# Fitting a minibinder to a CbbQ/NirQ/NorQ domain

A protein surface that mixes nonpolar side chains with arginines poses a double problem: a binder must cover the greasy patches without stranding charges away from water. A 94-residue minibinder faced such a site, a mostly helical one, on a CbbQ/NirQ/NorQ C-terminal domain-containing protein.

Target sequence: MLNEAFLERFPVTFEQEYPSTSIEQKILSKLCSDADFCKRLADWADIIRKTFYDGGIEEIISTRRLVHIVRAYNIFGDKAKAIQVCVNRFDDETKQAFLELYDKVDADFVMPVDETPTV

Starting binder: EVILLNFEFRIEDDEDEDEYIIIVVTLAIKVNENGKAIVLIIFEDPDEDEDEEDYKFVLIEVDYEEISSIKKIVKFVKKILKKYYGKKKVELIN

At the start, the binder's strands lay across target residues including I75, F76 and V85, while an acidic loop met target R64, R65 and R89. All structures were predicted, and each change's effect was inferred from a model's assessment of the interface, not measured. Every trial began from the best design so far, called the current lead.

## Trial 1: L40Q, E44D and E53Q

Together, L40Q, E44D and E53Q lowered predicted affinity. Binder L40 had touched target F76 and V85, E44 had formed salt bridges with target R65 and R89, and E53 had a backbone hydrogen bond with target R64. The model could not place the variant reliably, so the damage could not be traced.

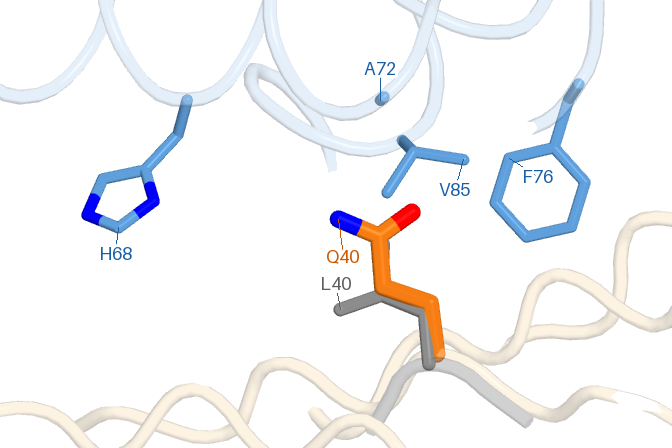
L40Q near target H68, A72, F76 and V85, with the old side chain gray, the new one orange and target residues blue. These views use one predicted model apiece and draw its polar contacts as dashes; a bond that most other predictions lack is treated as absent in the text.

## Trial 2: K30F, E50I and F57I

The predicted effect of K30F, E50I and F57I was strongly negative. Binder K30 had rested on target F76, E50 had engaged target S62 and R65, and F57 had covered target H68 and R71. Losing a carboxylate and an aromatic ring from those last positions was plausibly costly, but no dependable arrangement emerged to examine.

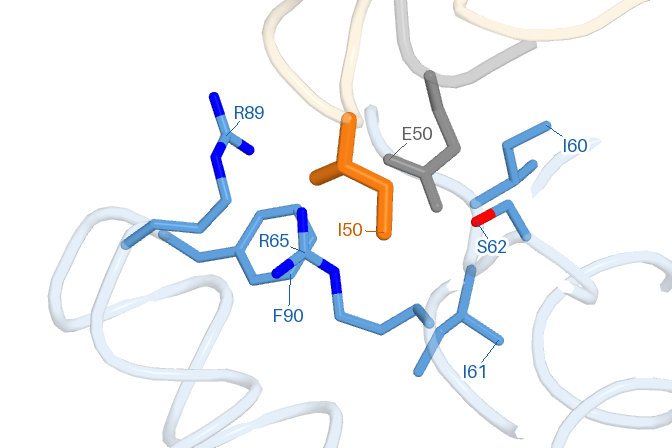
E50I with target I60, I61, S62, R65, R89 and F90.

## Trial 3: V74K

V74K left predicted affinity about the same. Neither residue at this position in the binder's second helix made a consistent target contact, and the starting design remained the current lead.

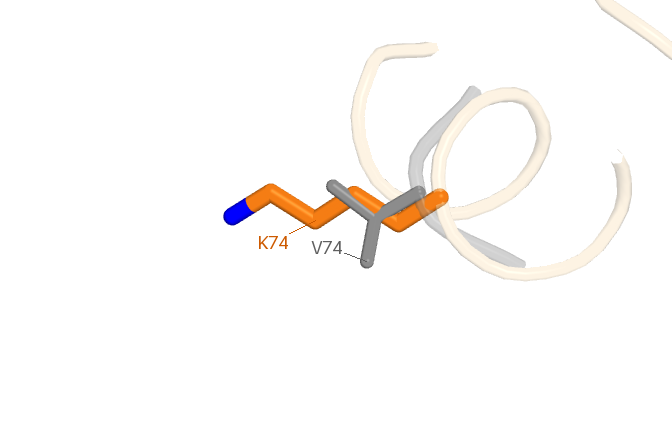
V74K, with no target residue near enough to draw.

## Trial 4: Y55T

Y55T made the design much more likely to bind, by the model. The binder's loop tyrosine had leaned on target R65 and H68 and hydrogen-bonded to the histidine, whereas threonine simply touched H68. Elsewhere, binder F57 gained target I75, and binder L40 exchanged target V85 for A72. Removing the bulky ring may have let the sheet settle better against the target. Y55T was carried forward.

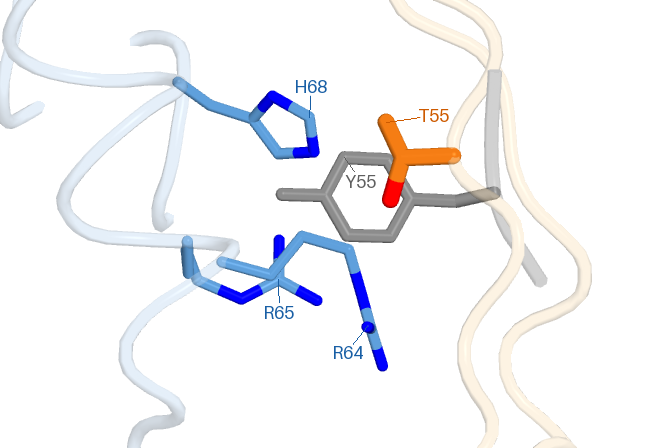
Y55T beside target R64, R65 and H68.

## Trial 5: L5Y, I42L and V74K

Predicted affinity was higher with L5Y, I42L and V74K. In the current lead, binder I42 on the third strand touched only target V85, while leucine also reached C86. Binder N6 regained a hydrogen bond to target N88. Since binder positions 5 and 74 made no lasting contact, leucine's different branching was a plausible cause, though it was never tested alone. All three changes were kept.

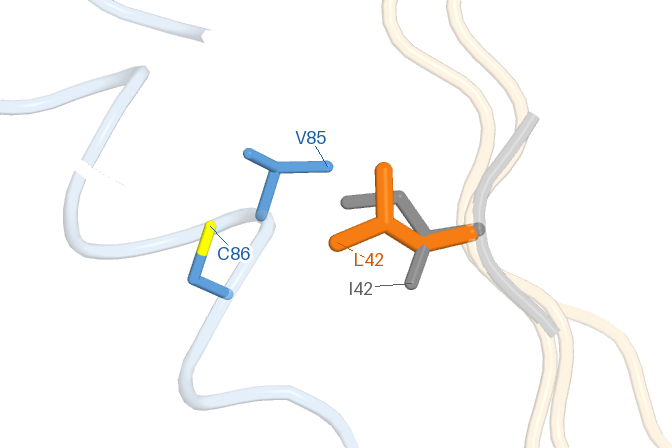
I42L against target V85 and C86.

## Trial 6: T55S

T55S had a negative predicted effect. Serine hydrogen-bonded to target H68 instead of nestling against it, and binder E53 lost its own bond to that histidine. Both tyrosine and serine had now bonded to H68 yet fared worse than threonine, suggesting that a compact side chain with a methyl group mattered more than the bond.

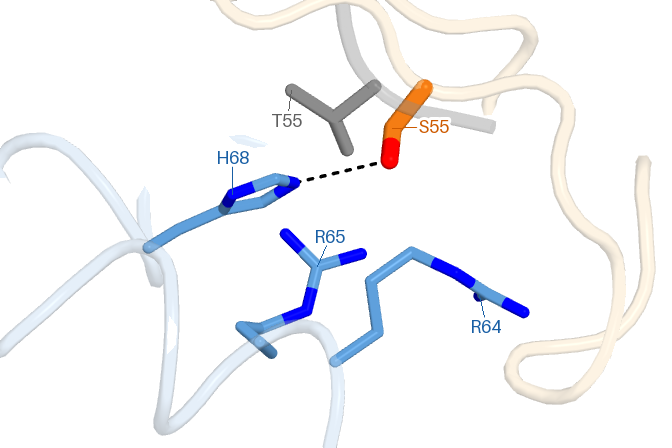
T55S beside target R64, R65 and H68.

## Trial 7: N6Q, E50D and Y64Q

With N6Q, E50D and Y64Q, the model judged binding less likely. Binder Q6 touched target N88 without the former hydrogen bond. Binder D50 preserved polar links to target S62 and R65 but no longer reached I60 and I61. Binder position 64 stayed off the interface, so suspicion fell on the other two changes.

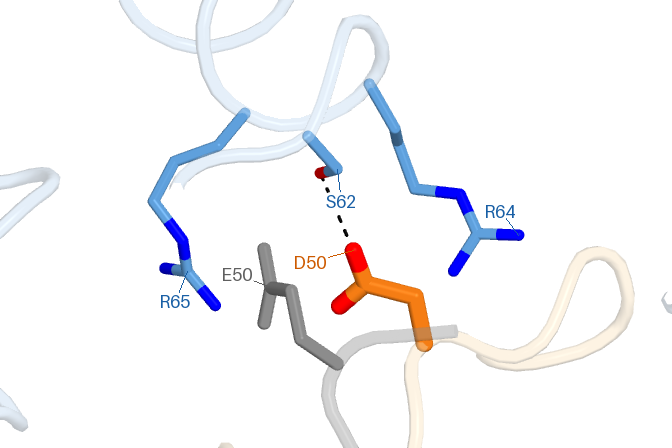
E50D with target S62, R64 and R65, the old binder overlaid on the new pose.

## Trial 8: E44P, D51E and L59I

Combining E44P, D51E and L59I gave lower predicted affinity. Proline erased binder E44's salt bridges to target R65 and R89 and, lacking a backbone NH, may have disturbed the third strand. Binder E51 lost the aspartate's hydrogen bonds to target Y18 and R64, while I59 still met target I75. The whole binder shifted, and the contributions could not be separated.

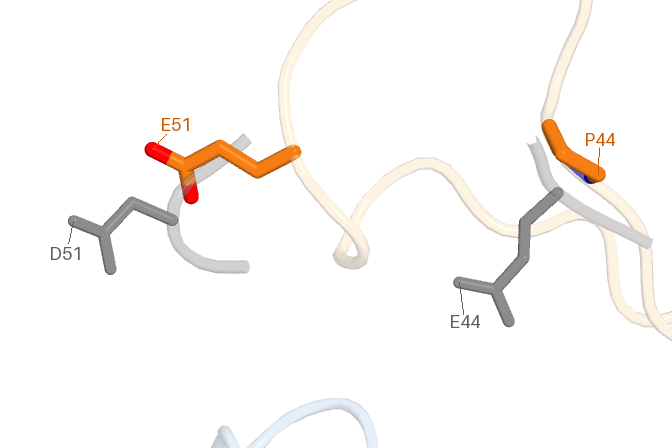
D51E and E44P, the old binder overlaid on the new pose, with no target residue near enough to draw.

## Trial 9: E50D

On its own, E50D reduced predicted affinity. Aspartate retained the hydrogen bonds to target S62 and the salt bridge to target R65, but lost glutamate's contact with target I60 and I61. Neighboring loop interactions with target Y18, R64 and R89 also disappeared. Because the charge was unchanged, glutamate's extra methylene probably supplied useful reach.

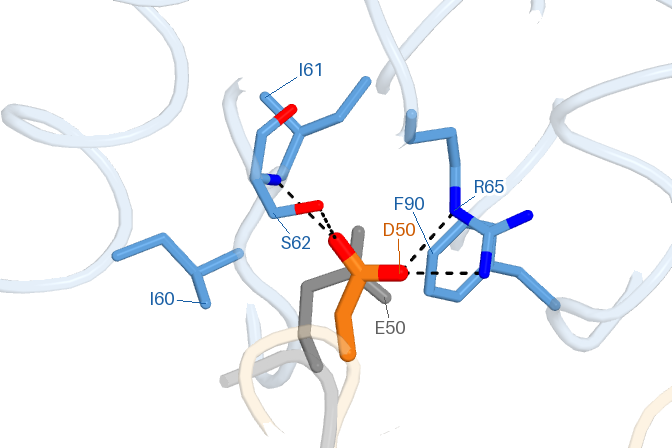
E50D among target I60, I61, S62, R65 and F90.

## Trial 10: E44M, D45F and E50Q

For E44M, D45F and E50Q, the predicted effect was negative. Binder E44 and E50 had both paired with target arginine, whereas D45 only grazed target R89. None of the replacements held a steady contact, and the binder moved. Stripping negative charge from beside target R65 and R89 was the likely cost.

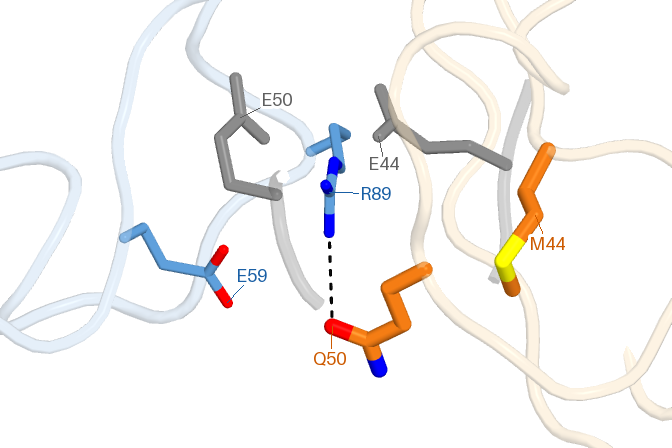
E50Q and E44M with target E59 and R89, the old binder overlaid on the new pose.

## Trial 11: F57N

Predicted affinity fell sharply with F57N. From the binder's fourth strand, phenylalanine had spanned target H68, R71 and I75, but asparagine scarcely reached H68. A small amide presumably could not replace a broad ring against histidine, isoleucine and the hydrocarbon stem of arginine.

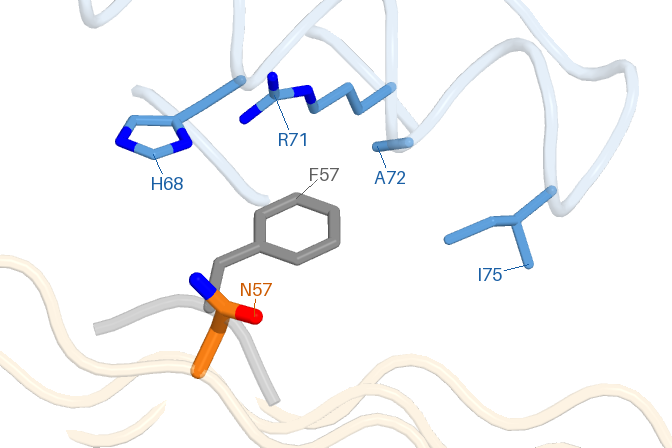
F57N facing target H68, R71, A72 and I75.

## Trial 12: L4Y, P46E and E50Y

L4Y, P46E and E50Y left the design far less likely to bind, by the model. Binder Y4 kept target K81 and V85 but lost Q84, and binder E46 lacked proline's backbone hydrogen bond to target R89. Binder Y50 abandoned target I60, I61 and S62, touched R89, and offered R65 a hydrogen bond in place of a salt bridge. Any of these losses could have contributed.

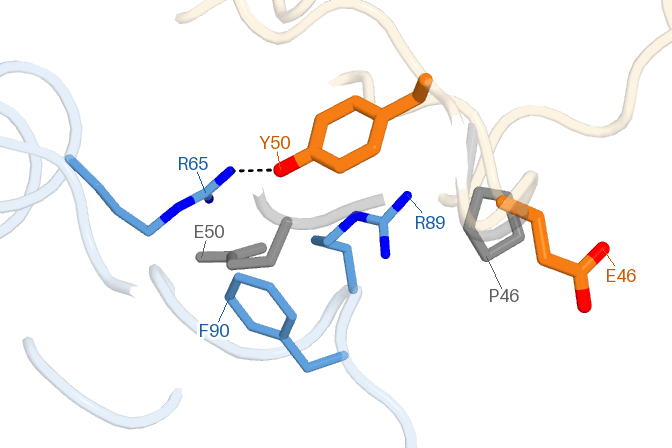
E50Y and P46E with target R65, R89 and F90, the old binder overlaid on the new pose.

## Trial 13: A28P, E53I and F57M

The variant carrying A28P, E53I and F57M had lower predicted affinity. Binder P28 touched target V85 as well as F76, although proline generally suits strands poorly. Binder I53 gave up polar links to target R64 and H68 for contact with R89. Binder M57 kept target H68 and R71 but traded I75 for A72. No single cause stood out.

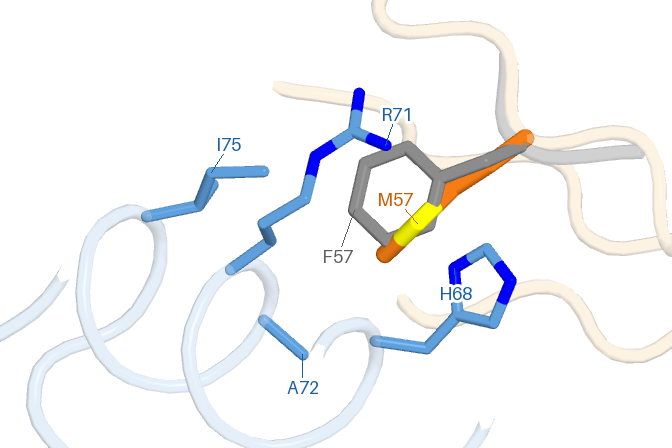
F57M facing target H68, R71, A72 and I75.

## Trial 14: T26Y

T26Y made binding less likely in the model. On the binder's second strand, threonine had touched target V85 and N88 and hydrogen-bonded to the latter. Tyrosine lay against target N88 and R89 instead, the binder shifted, and binder N6 lost its bond to N88. The ring was probably too large for this spot.

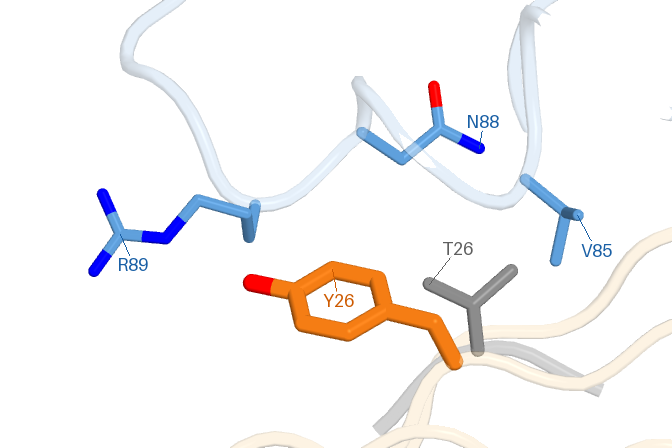
T26Y near target V85, N88 and R89.

## Trial 15: T26I

T26I had a strongly negative predicted effect. Isoleucine still touched target V85 and N88 but lacked threonine's hydrogen-bonding hydroxyl. The binder moved, losing the bond from its N6 to target N88 and backbone bonds to target R89. Added bulk again seemed unwelcome, though the contacts did not explain why isoleucine cost more than tyrosine.

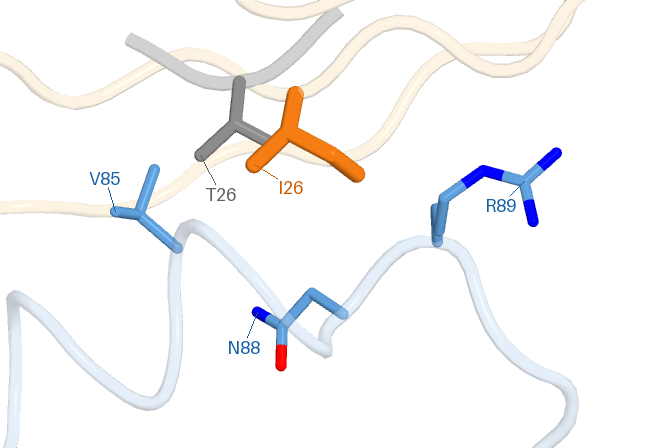
T26I near target V85, N88 and R89.

## Trial 16: V2I, T26S and E53A

V2I, T26S and E53A together raised predicted affinity. Binder I2 added target D78 to valine's contacts with F76 and K81. Binder A53 kept only the backbone bond to target R64, while binder D54 took over the salt bridge. Binder S26 touched target V85 but released N88, which binder N6 still held.

Threonine's hydrogen bond was therefore apparently dispensable here, and small size or polarity better explained the results at position 26. No change could be credited alone, and all three entered the current lead.

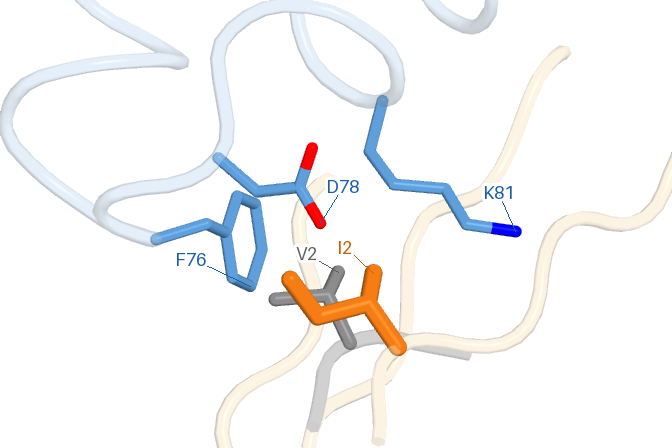
V2I beside target F76, D78 and K81.

## Trial 17: I2P

With I2P, the design was about as likely to bind as before, by the model. Proline in this terminal binder loop retained contact with target F76 and K81 but lost D78 and the backbone bond to K81, suggesting that those extras mattered little. The current lead kept isoleucine.

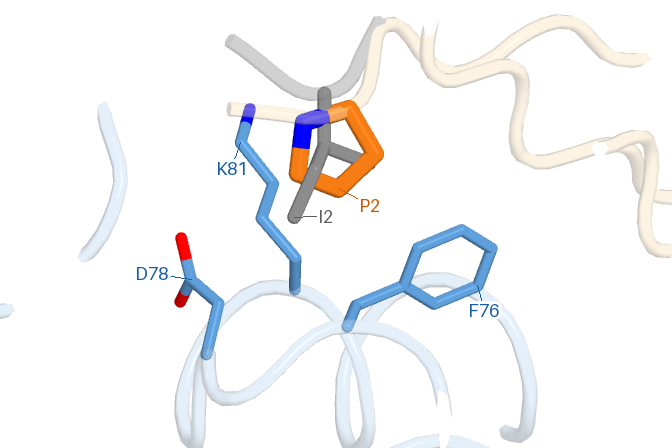
I2P beside target F76, D78 and K81.

## Trial 18: N6Q, D14E and E52D

The predicted effect of N6Q, D14E and E52D was roughly neutral. Binder Q6 still hydrogen-bonded to target N88, now through that residue's backbone. Binder position 14 remained out of contact, and D52 merely brushed target R64. That arginine gained backbone bonds with the binder loop but lost its salt bridge to binder D54, perhaps an even exchange. The changes were not adopted.

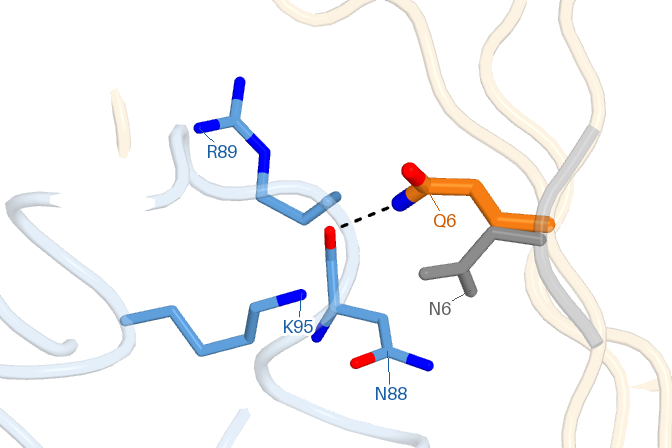
N6Q with target N88, R89 and K95.

## The final design

The best design came from trial 16 and carried V2I, L5Y, T26S, I42L, E53A, Y55T and V74K. Its predicted affinity was much higher than that of the starting binder, and its interface was modelled with confidence.

Final binder: EIILYNFEFRIEDDEDEDEYIIIVVSLAIKVNENGKAIVLILFEDPDEDEDEADTKFVLIEVDYEEISSIKKIKKFVKKILKKYYGKKKVELIN

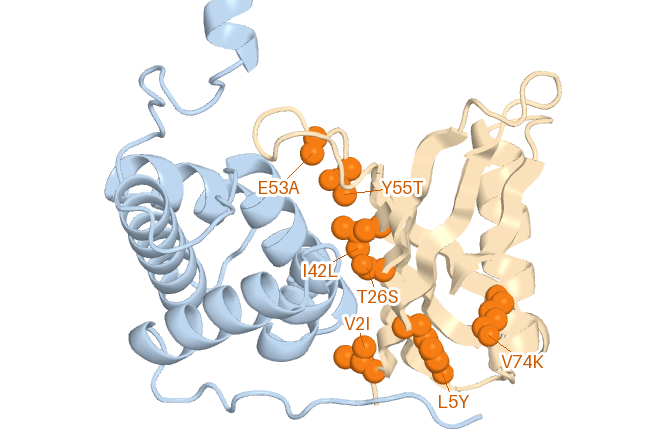
The final complex, with the target pale blue, the binder pale orange and side chains that differ from the start as orange spheres.

## What this target wants from a binder

The predictions favored a largely nonpolar sheet beside an acidic loop. On the sheet, binder L4, A28, L40, L42 and L59 covered the target patch around I75, F76 and V85, and an aromatic ring at binder position 57 spanned target H68, R71 and I75. Near target N88, the preferred arrangement was a hydrogen-bonding amide at binder position 6 and a small serine or threonine at 26.

Facing target R65 and R89, the model favored glutamates at binder positions 44 and 50. The evidence was clearest at 50, where even aspartate fell short, whereas 44 was changed only in combinations. Against target H68, threonine at binder position 55 did better than a larger or a smaller residue.

The predictions argued against enlarging binder position 26, replacing the ring at 57 with a small polar group, and shortening or neutralizing those glutamates.